# Minibinder variants against an HTH deoR-type domain-containing protein

The target is an HTH deoR-type domain-containing protein.

Target sequence: MERQHYLIERLSASRGRLTHRRLADELGVTERTIARDIERLTHSGVPITVVPRRGGGATIEDIAPTGLIELNLPEIAVLMASLAAVGPTVSESATSAMNKLATALASSARAR

Starting binder sequence: HKTRLEQMIEALENGKALLKARLAQVIAMGDSPKNKKEISQLKKWLKTFEDFLAILYKELAAQ

Here is the predicted structure of the unmutated complex.
């Protein structure tokens, strides 16, 4: 549990691929142990890309919180109005974005 | 010469009008599970627009 938590955080923080050797050295374990840990995480549904070449390597796709943005109330209002003009049901992404903005707006109205 | 608050109100009123027009259009298209789902979504969004506009109008009146 402790080692797998470290792997998730380490892979999420990296902008590049980390080799199994580098991870093994950092954790004081064998490369085989790292390979098994990564296999377990992949089977658990963590979106890890593993390179099947010598030296290996892994990256986490879509689990890293790299796309967080902060919006103030005027920005939320303008985006919702723009989505209304485009048609917020034209795609699943438009609907999802409108729902997220509406939820954020309602939550901000309660925070006094 | 419009303030940021007035610009927000104008944008949201325009968006609300567009959502109302779409709601009326979908209602006229007839009863289907897809149309009922869209009607429900549009009504929820319209309520959010109306609630927030009420807050903004209060703030405008306080200026």
């Amino acid at each position: 549990m402790e080692r797998q938590h470290y792997l998730i955080e380490r892979l999420s923080a990296s902008r590049g691929r980390l080799t199994h050797r580098r991870l093994a050295d950092e954790l004081g374990v064998t490369e085989r142990t790292i390979a098994r840990d990564i296999e377990r995480l992949t089977h658990s549904g963590v979106p890890i890309t593993v390179v099947p070449r010598r030296g290996g390597g892994a990256t986490i796709e879509d689990i890293a919180p790299t796309g967080l943005i902060e919006l103030n109330l005027p920005e939320i209002a303008v985006l919702m109005a723009s989505l209304a003009a485009v048609g917020p049901t034209v795609s699943e992404s438009a609907t999802s974005a409108m729902n997220k903005l509406a939820t954020a707006l309602a939550s901000s109205a309660r925070a006094r | 010469h419009k303030t940021r608050l007035e610009q927000m109100i104008e944008a949201l009123e325009n968006g609300k009008a567009l959502l109302k027009a779409r709601l009326a259009q979908v209602i006229a298209m007839g009863d289907s599970p897809k149309n009922k789902k869209e009607i429900s979504q549009l009504k929820k969004w319209l309520k959010t627009f109306e609630d927030f506009l009420a807050i903004l109008y209060k703030e405008l009146a306080a200026q």

All structures and binding changes described here are computational predictions, not experimental observations.

## Around the target's Ala109 and Thr89

The first variant carries p.Ile55Phe in binder helix 2 and is predicted to bind about as well as the starting design, which remains the running best. Ile55 rests against target Ala109, whereas the phenylalanine finds no stable partner. The larger ring seems to add nothing, and losing the original contact appears to cost little.

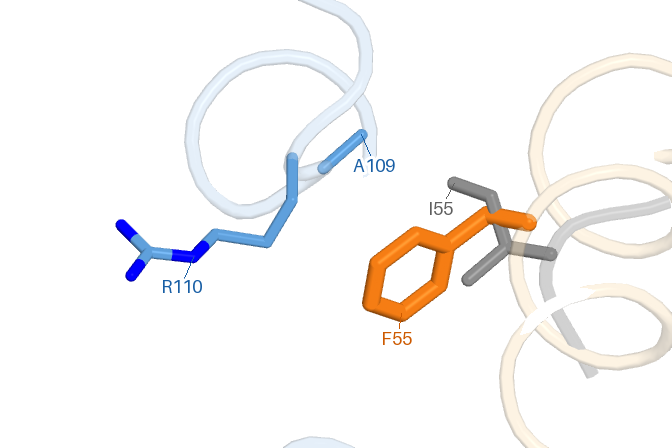
The p.Ile55Phe swap, with the old side chain in gray, the new one in orange, and target Ala109 and Arg110 in blue. These views use one predicted model apiece and draw its polar contacts as dashes; only those that persist from model to model count as bonds in the text.

With p.Arg22Val in helix 1, the design is predicted to bind far worse. Binder Arg22 only grazes target Thr89, yet the valine variant cannot be placed on the target with confidence. So light a contact does not explain so large a loss. Arginine is retained.

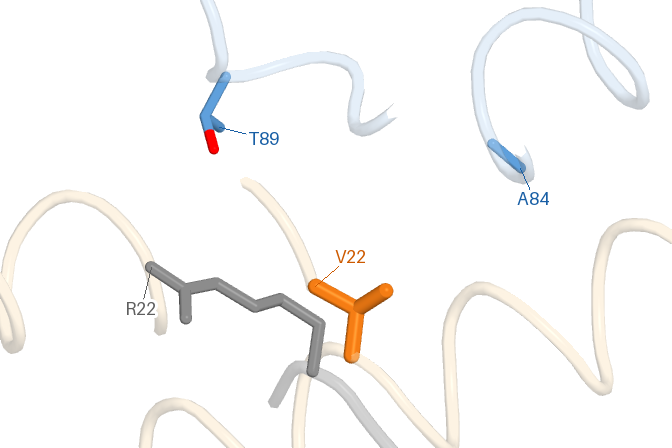
The p.Arg22Val swap, shown with target Ala84 and Thr89.

The helix 2 swap p.Gln41Asn leaves predicted binding essentially unchanged and is not kept. Gln41 brushes target Thr89 and Thr95, and the shorter amide reaches only Thr95. Elsewhere, binder Lys44 gains a hydrogen bond to target Asn99 while binder Phe49 loses its contact with target Met98, changes that may offset each other.

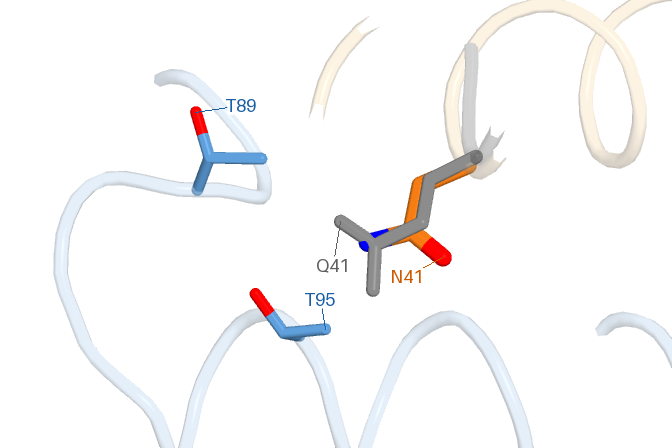
The p.Gln41Asn swap beside target Thr89 and Thr95.

The p.Arg22Tyr variant is a poorer predicted binder than the running best. Arginine's faint contact with target Thr89 gives way to a complex too uncertain to interpret. A large side chain with a polar tip is apparently no substitute for the flexible, positively charged original.

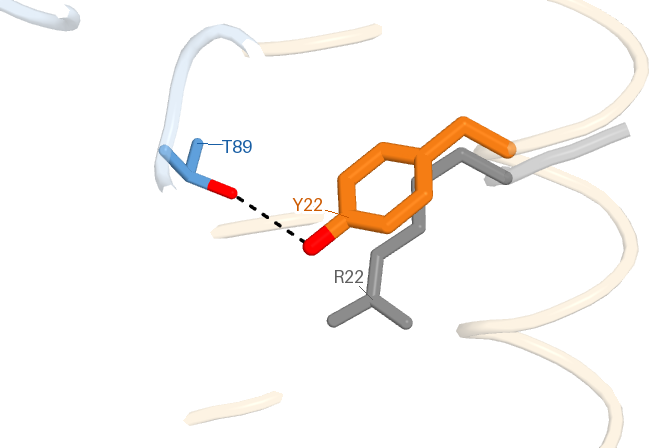
The p.Arg22Tyr swap, shown with target Thr89.

## The target's helical face and Pro88 loop

In helix 2, p.Trp45Tyr makes little difference to predicted binding. Trp45 lies across target Pro88, Thr89, Thr95, Met98 and Asn99, and forms a hydrogen bond with Asn99. Tyrosine preserves that bond and the packing against Pro88 and Met98, while binder Gln41 settles against target Thr89. The smaller aromatic ring seems to do much of the same work, but the running best keeps tryptophan.

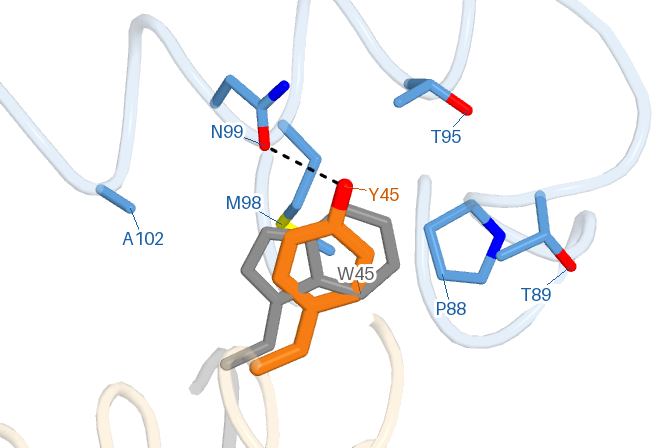
The p.Trp45Tyr swap among target Pro88, Thr89, Thr95, Met98, Asn99 and Ala102.

A variant with p.Leu12Ile in helix 1 is predicted to bind much like the running best and is set aside. Both isomers lie against target Ala77, so moving the branch point of the side chain appears to matter little in this arrangement.

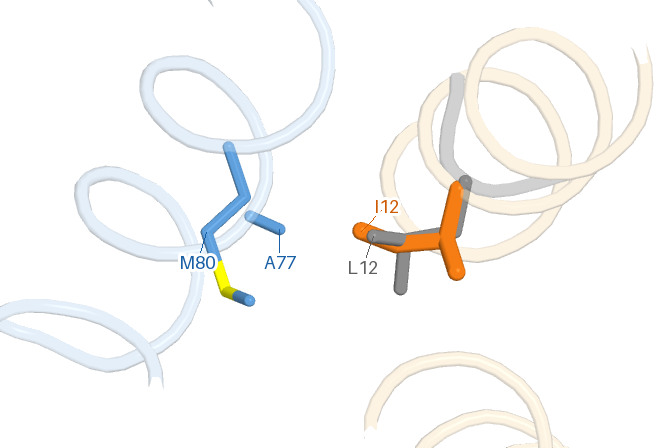
The p.Leu12Ile swap near target Ala77 and Met80.

Introducing p.Arg22Leu gives a poorer predicted binder. The light touch of arginine on target Thr89 is again replaced by an unreliable placement of the binder. Valine, tyrosine and leucine differ in shape and helix preference, but all are uncharged. This suggests a role for arginine's charge or reach, although the contacts do not establish one.

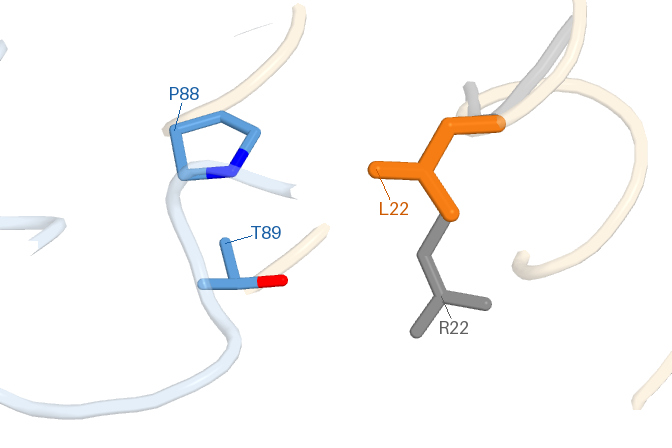
The p.Arg22Leu swap, shown with target Pro88 and Thr89.

Predicted binding holds steady with p.Ile55Val, which is not carried forward. Where isoleucine sits against target Ala109, the shorter valine only skims Ala109 and Arg112, and binder Leu19 picks up target Met98. Together with the phenylalanine variant, this suggests that close packing at position 55 contributes little.

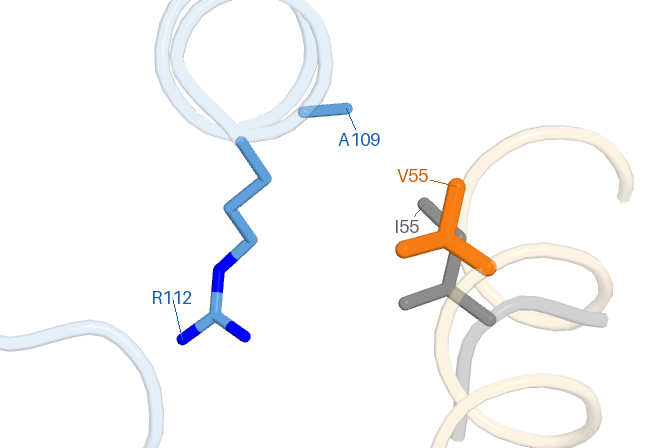
The p.Ile55Val swap beside target Ala109 and Arg112.

The p.Trp45His variant is neither a better nor a poorer predicted binder, so tryptophan stays. Histidine still meets target Pro88 and Met98 but gives up the other contacts, including the hydrogen bond to Asn99. New packing may compensate: binder Leu12, Leu42 and Phe49 reach target Met80, Thr89 and Ala84, respectively. Every ring tried here covers Pro88 and Met98, which may be the main role of position 45.

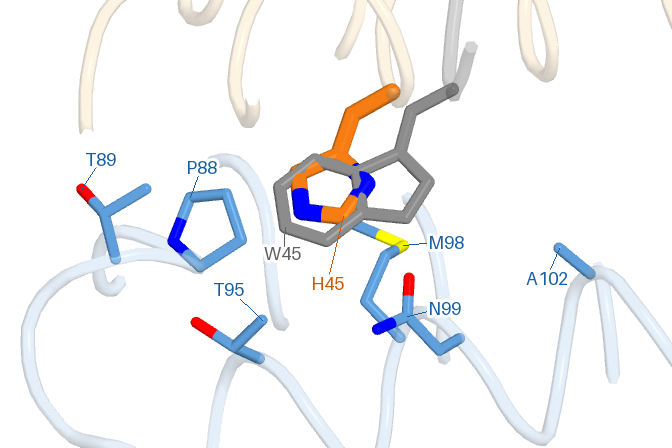
The p.Trp45His swap among target Pro88, Thr89, Thr95, Met98, Asn99 and Ala102.

With p.Gln41Leu, the design is predicted to bind far better and becomes the running best. Glutamine makes only glancing contact with target Thr89 and Thr95, whereas leucine packs against the ring of target Pro88. A nonpolar side chain plausibly suits that ring better than an amide does, consistent with the lack of benefit from asparagine.

The effects extend to helix 1, where binder Ala11 gains target Ala77 and Val78, and binder Leu12 gains target Met80. In exchange, binder Leu19 leaves target Pro88, and target Thr89 loses its hydrogen bond with binder Glu38 and its packing with binder Trp45. The gain may therefore partly reflect this wider adjustment.

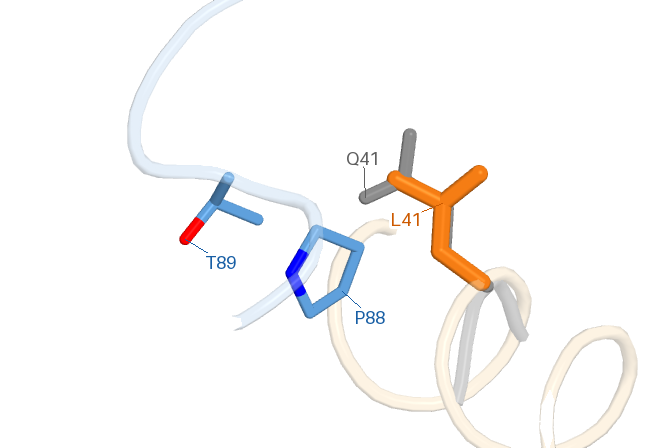
The p.Gln41Leu swap beside target Pro88 and Thr89, with the old binder superimposed on the new pose.

## Around the target's Leu73 and Pro74

The helix 1 swap p.Met8Asp is predicted to bind about as well as the running best, which now contains Leu41, and is not adopted. Met8 contacts target Leu73, Pro74, Ala77 and Leu105, while the short, charged aspartate retains only Leu73. The binder also shifts: its Ala11 moves from target Ala77 and Val78 to Pro74, and its Leu12 moves from target Ala77 to Leu73 and Leu105. Leu12 thus seems to take over part of the hydrophobic surface that methionine vacates.

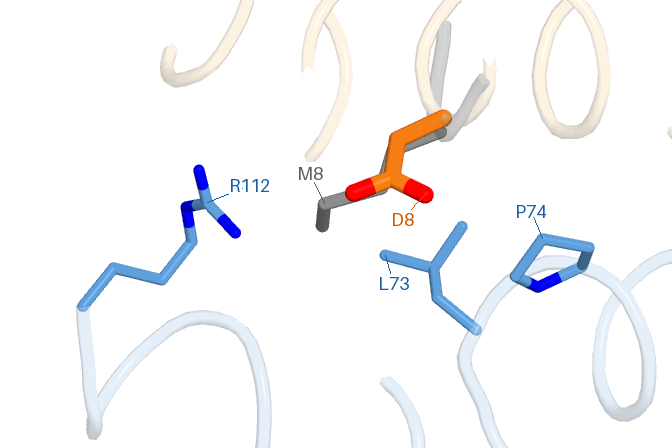
The p.Met8Asp swap near target Leu73, Pro74 and Arg112, with the old binder superimposed on the new pose.

Combining p.Met8Asp with p.Leu18Val yields a better predicted binder, and both swaps enter the running best. Asp8 again keeps only target Leu73, and position 18, further along helix 1, exchanges target Ala85 for Ala81. In the shifted pose, binder Ala11 leaves target Ala77 and Val78 for Pro74, binder Arg4 loses Pro74, and binder Leu12 gains target Leu73 and Leu105.

Because p.Met8Asp alone is neutral, valine appears to make the difference, perhaps because its compact side chain fits the target's shallow, alanine-rich surface. Whether it would help without Asp8 is untested.

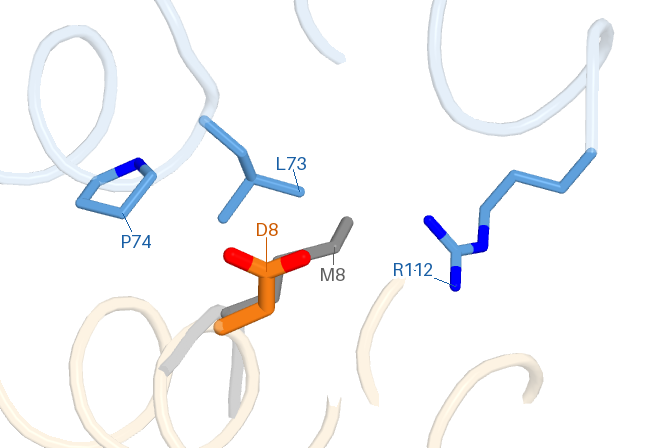
The p.Met8Asp swap of the paired variant near target Leu73, Pro74 and Arg112, with the old binder superimposed on the new pose.

The helix 2 pair p.Trp45Tyr and p.Phe52Ala leaves predicted binding about where it was, and the running best stands. Tyr45 keeps tryptophan's contacts with target Met80, Pro88 and Met98 and its hydrogen bond to Asn99, and adds Ala102. Binder Phe52 spans target Leu73, Leu105, Ser108, Ala109 and Arg112, but alanine only just reaches Leu105 and Ala109.

Elsewhere, binder Asp8 forms a salt bridge with target Arg112, and binder Leu19 and Leu42 gain target Ala81 and Pro88, respectively. Packing is lost between binder Glu38 and target Thr89, and between binder Thr48 and target Ala106. This variant alone cannot distinguish neutral swaps from opposing ones.

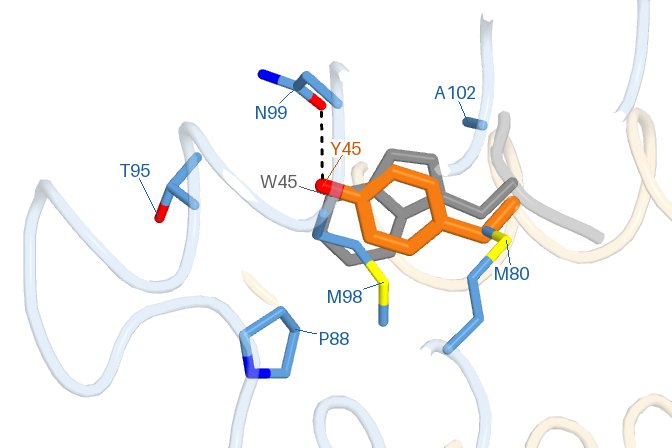
The p.Trp45Tyr swap among target Met80, Pro88, Thr95, Met98, Asn99 and Ala102.

A variant carrying p.Asp8Ile and p.Leu12Val is predicted to bind far worse and is dropped. Position 8 moves from target Leu73 to Pro74. Binder Leu12 lies against target Leu73 and Leu105, whereas valine merely brushes Ala77, and binder Phe52 also loses target Ser108. Withdrawal of both helix 1 side chains from the target's leucine patch is a plausible cause, but the loss cannot be assigned to either swap alone.

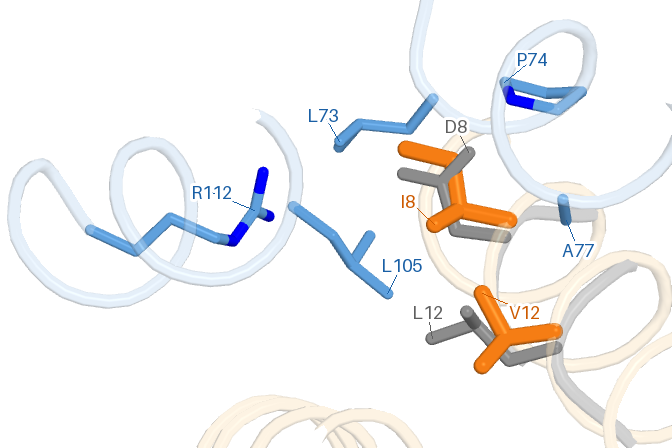
The p.Asp8Ile and p.Leu12Val swaps with target Leu73, Pro74, Ala77, Leu105 and Arg112.

## Around the target's Leu105 and Arg112

On its own, p.Phe52Ala gives a better predicted binder and joins the running best. Alanine trades the ring's broad contact with target Leu73, Leu105, Ser108, Ala109 and Arg112 for a light touch on Leu105 and Ala109. Binder Asp8 gains packing with target Pro74 and a salt bridge to target Arg112. Binder Thr48 moves from target Ala106 to Ala102, and binder Leu12 loses target Leu73.

Removing the ring may give Arg112 room to pair with the aspartate. That bridge also forms when p.Trp45Tyr accompanies this swap, without a net gain, which suggests that tyrosine offsets the benefit in this background. The contacts do not clearly show why.

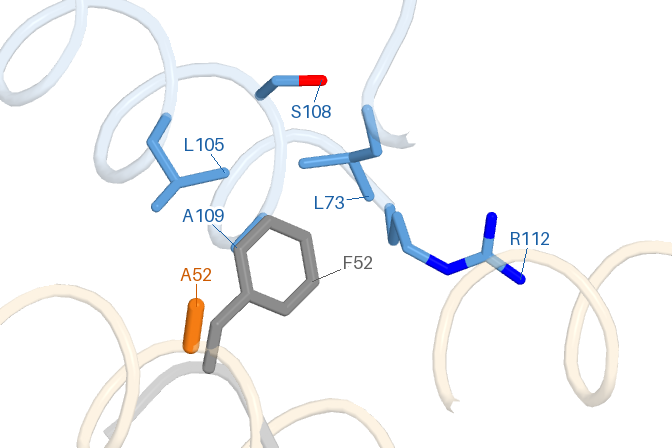
The p.Phe52Ala swap among target Leu73, Leu105, Ser108, Ala109 and Arg112.

Near the start of helix 1, p.Leu5Val has no appreciable effect on predicted binding and is not retained. Leucine and valine both make only marginal contact with target Arg112, as expected of a peripheral position. Binder Leu12 and Leu56 gain contact with target Leu73, without evident benefit.

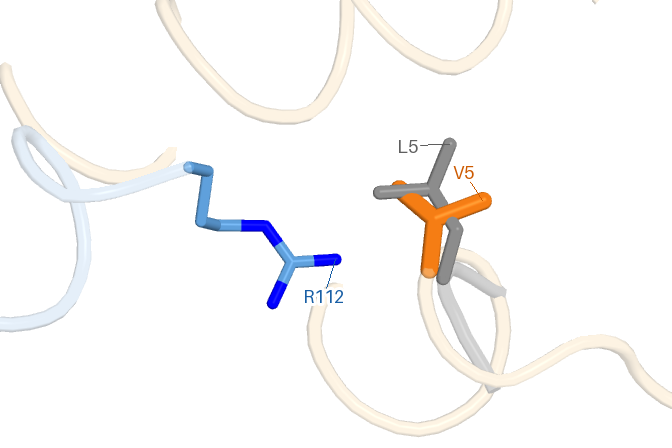
The p.Leu5Val swap beside target Arg112.

With p.Leu19Ala in helix 1 and p.Phe49Glu in helix 2, the design is predicted to bind worse, and neither swap is kept. Ala19 scarcely reaches target Ala84, against which leucine packs. Glu49 retains phenylalanine's contacts with target Met80 and Leu105 but loses Ala77. Binder Leu12, Val18 and Ala52 gain target Leu73, Ala85 and Leu105, respectively, while binder Trp45, Thr48 and Ile55 lose target Met80, Leu105 and Arg110. A carboxylate against nonpolar residues is probably costly, and so may be the thinner packing at position 19, but the effects are not separated.

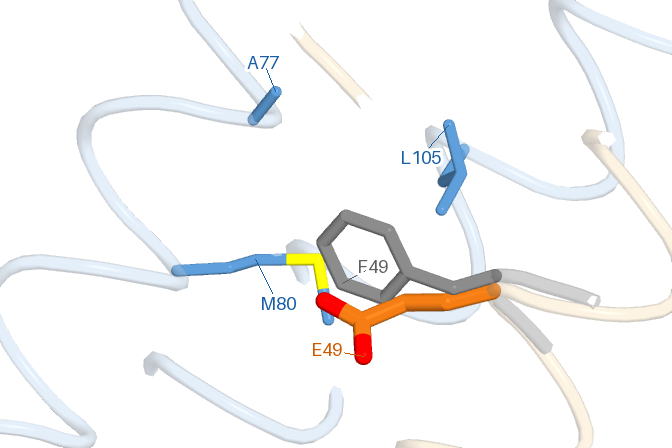
The p.Phe49Glu swap beside target Ala77, Met80 and Leu105.

## The interface as a whole

The best design overall carries p.Met8Asp, p.Leu18Val, p.Gln41Leu and p.Phe52Ala. It is predicted to bind far better than the starting design, and its interface is modelled with confidence.

Final binder sequence: HKTRLEQDIEALENGKAVLKARLAQVIAMGDSPKNKKEISLLKKWLKTFEDALAILYKELAAQ

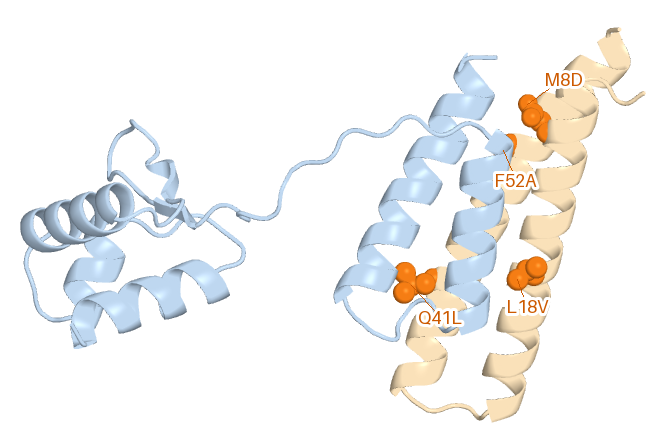
The final complex, with the target in pale blue, the binder in pale orange, and side chains that differ from the start as orange spheres.

The predictions favor a largely nonpolar binder face with polar contacts at its edges. On binder helix 1, Ala11, Leu12, Val18 and Leu19 meet target Pro74, Leu105, Ala81 and Ala84, respectively. On helix 2, Phe49 covers target Ala77, Met80 and Leu105, while Trp45 spans target Met80, Pro88, Thr95 and Met98 and hydrogen bonds to Asn99. Smaller rings at position 45 are tolerated in the starting design, but tryptophan is preferred to tyrosine in the final one. Leucine is strongly favored over an amide at position 41, although its contact with target Pro88 is not among those of the final model.

At the edges, binder Asp8 and Glu59 form salt bridges with target Arg112, and binder Glu38 hydrogen bonds to target Thr89. With aspartate at position 8, the predictions favor compact side chains: valine at 18 and alanine at 52. They also favor arginine at binder position 22, which rests against target Ala84 in the final model. Positions 5 and 55 tolerate the swaps tried. The changes to avoid, by these predictions, are a hydrophobic or aromatic replacement for Arg22, isoleucine at 8 together with valine at 12, and alanine at 19 together with glutamate at 49.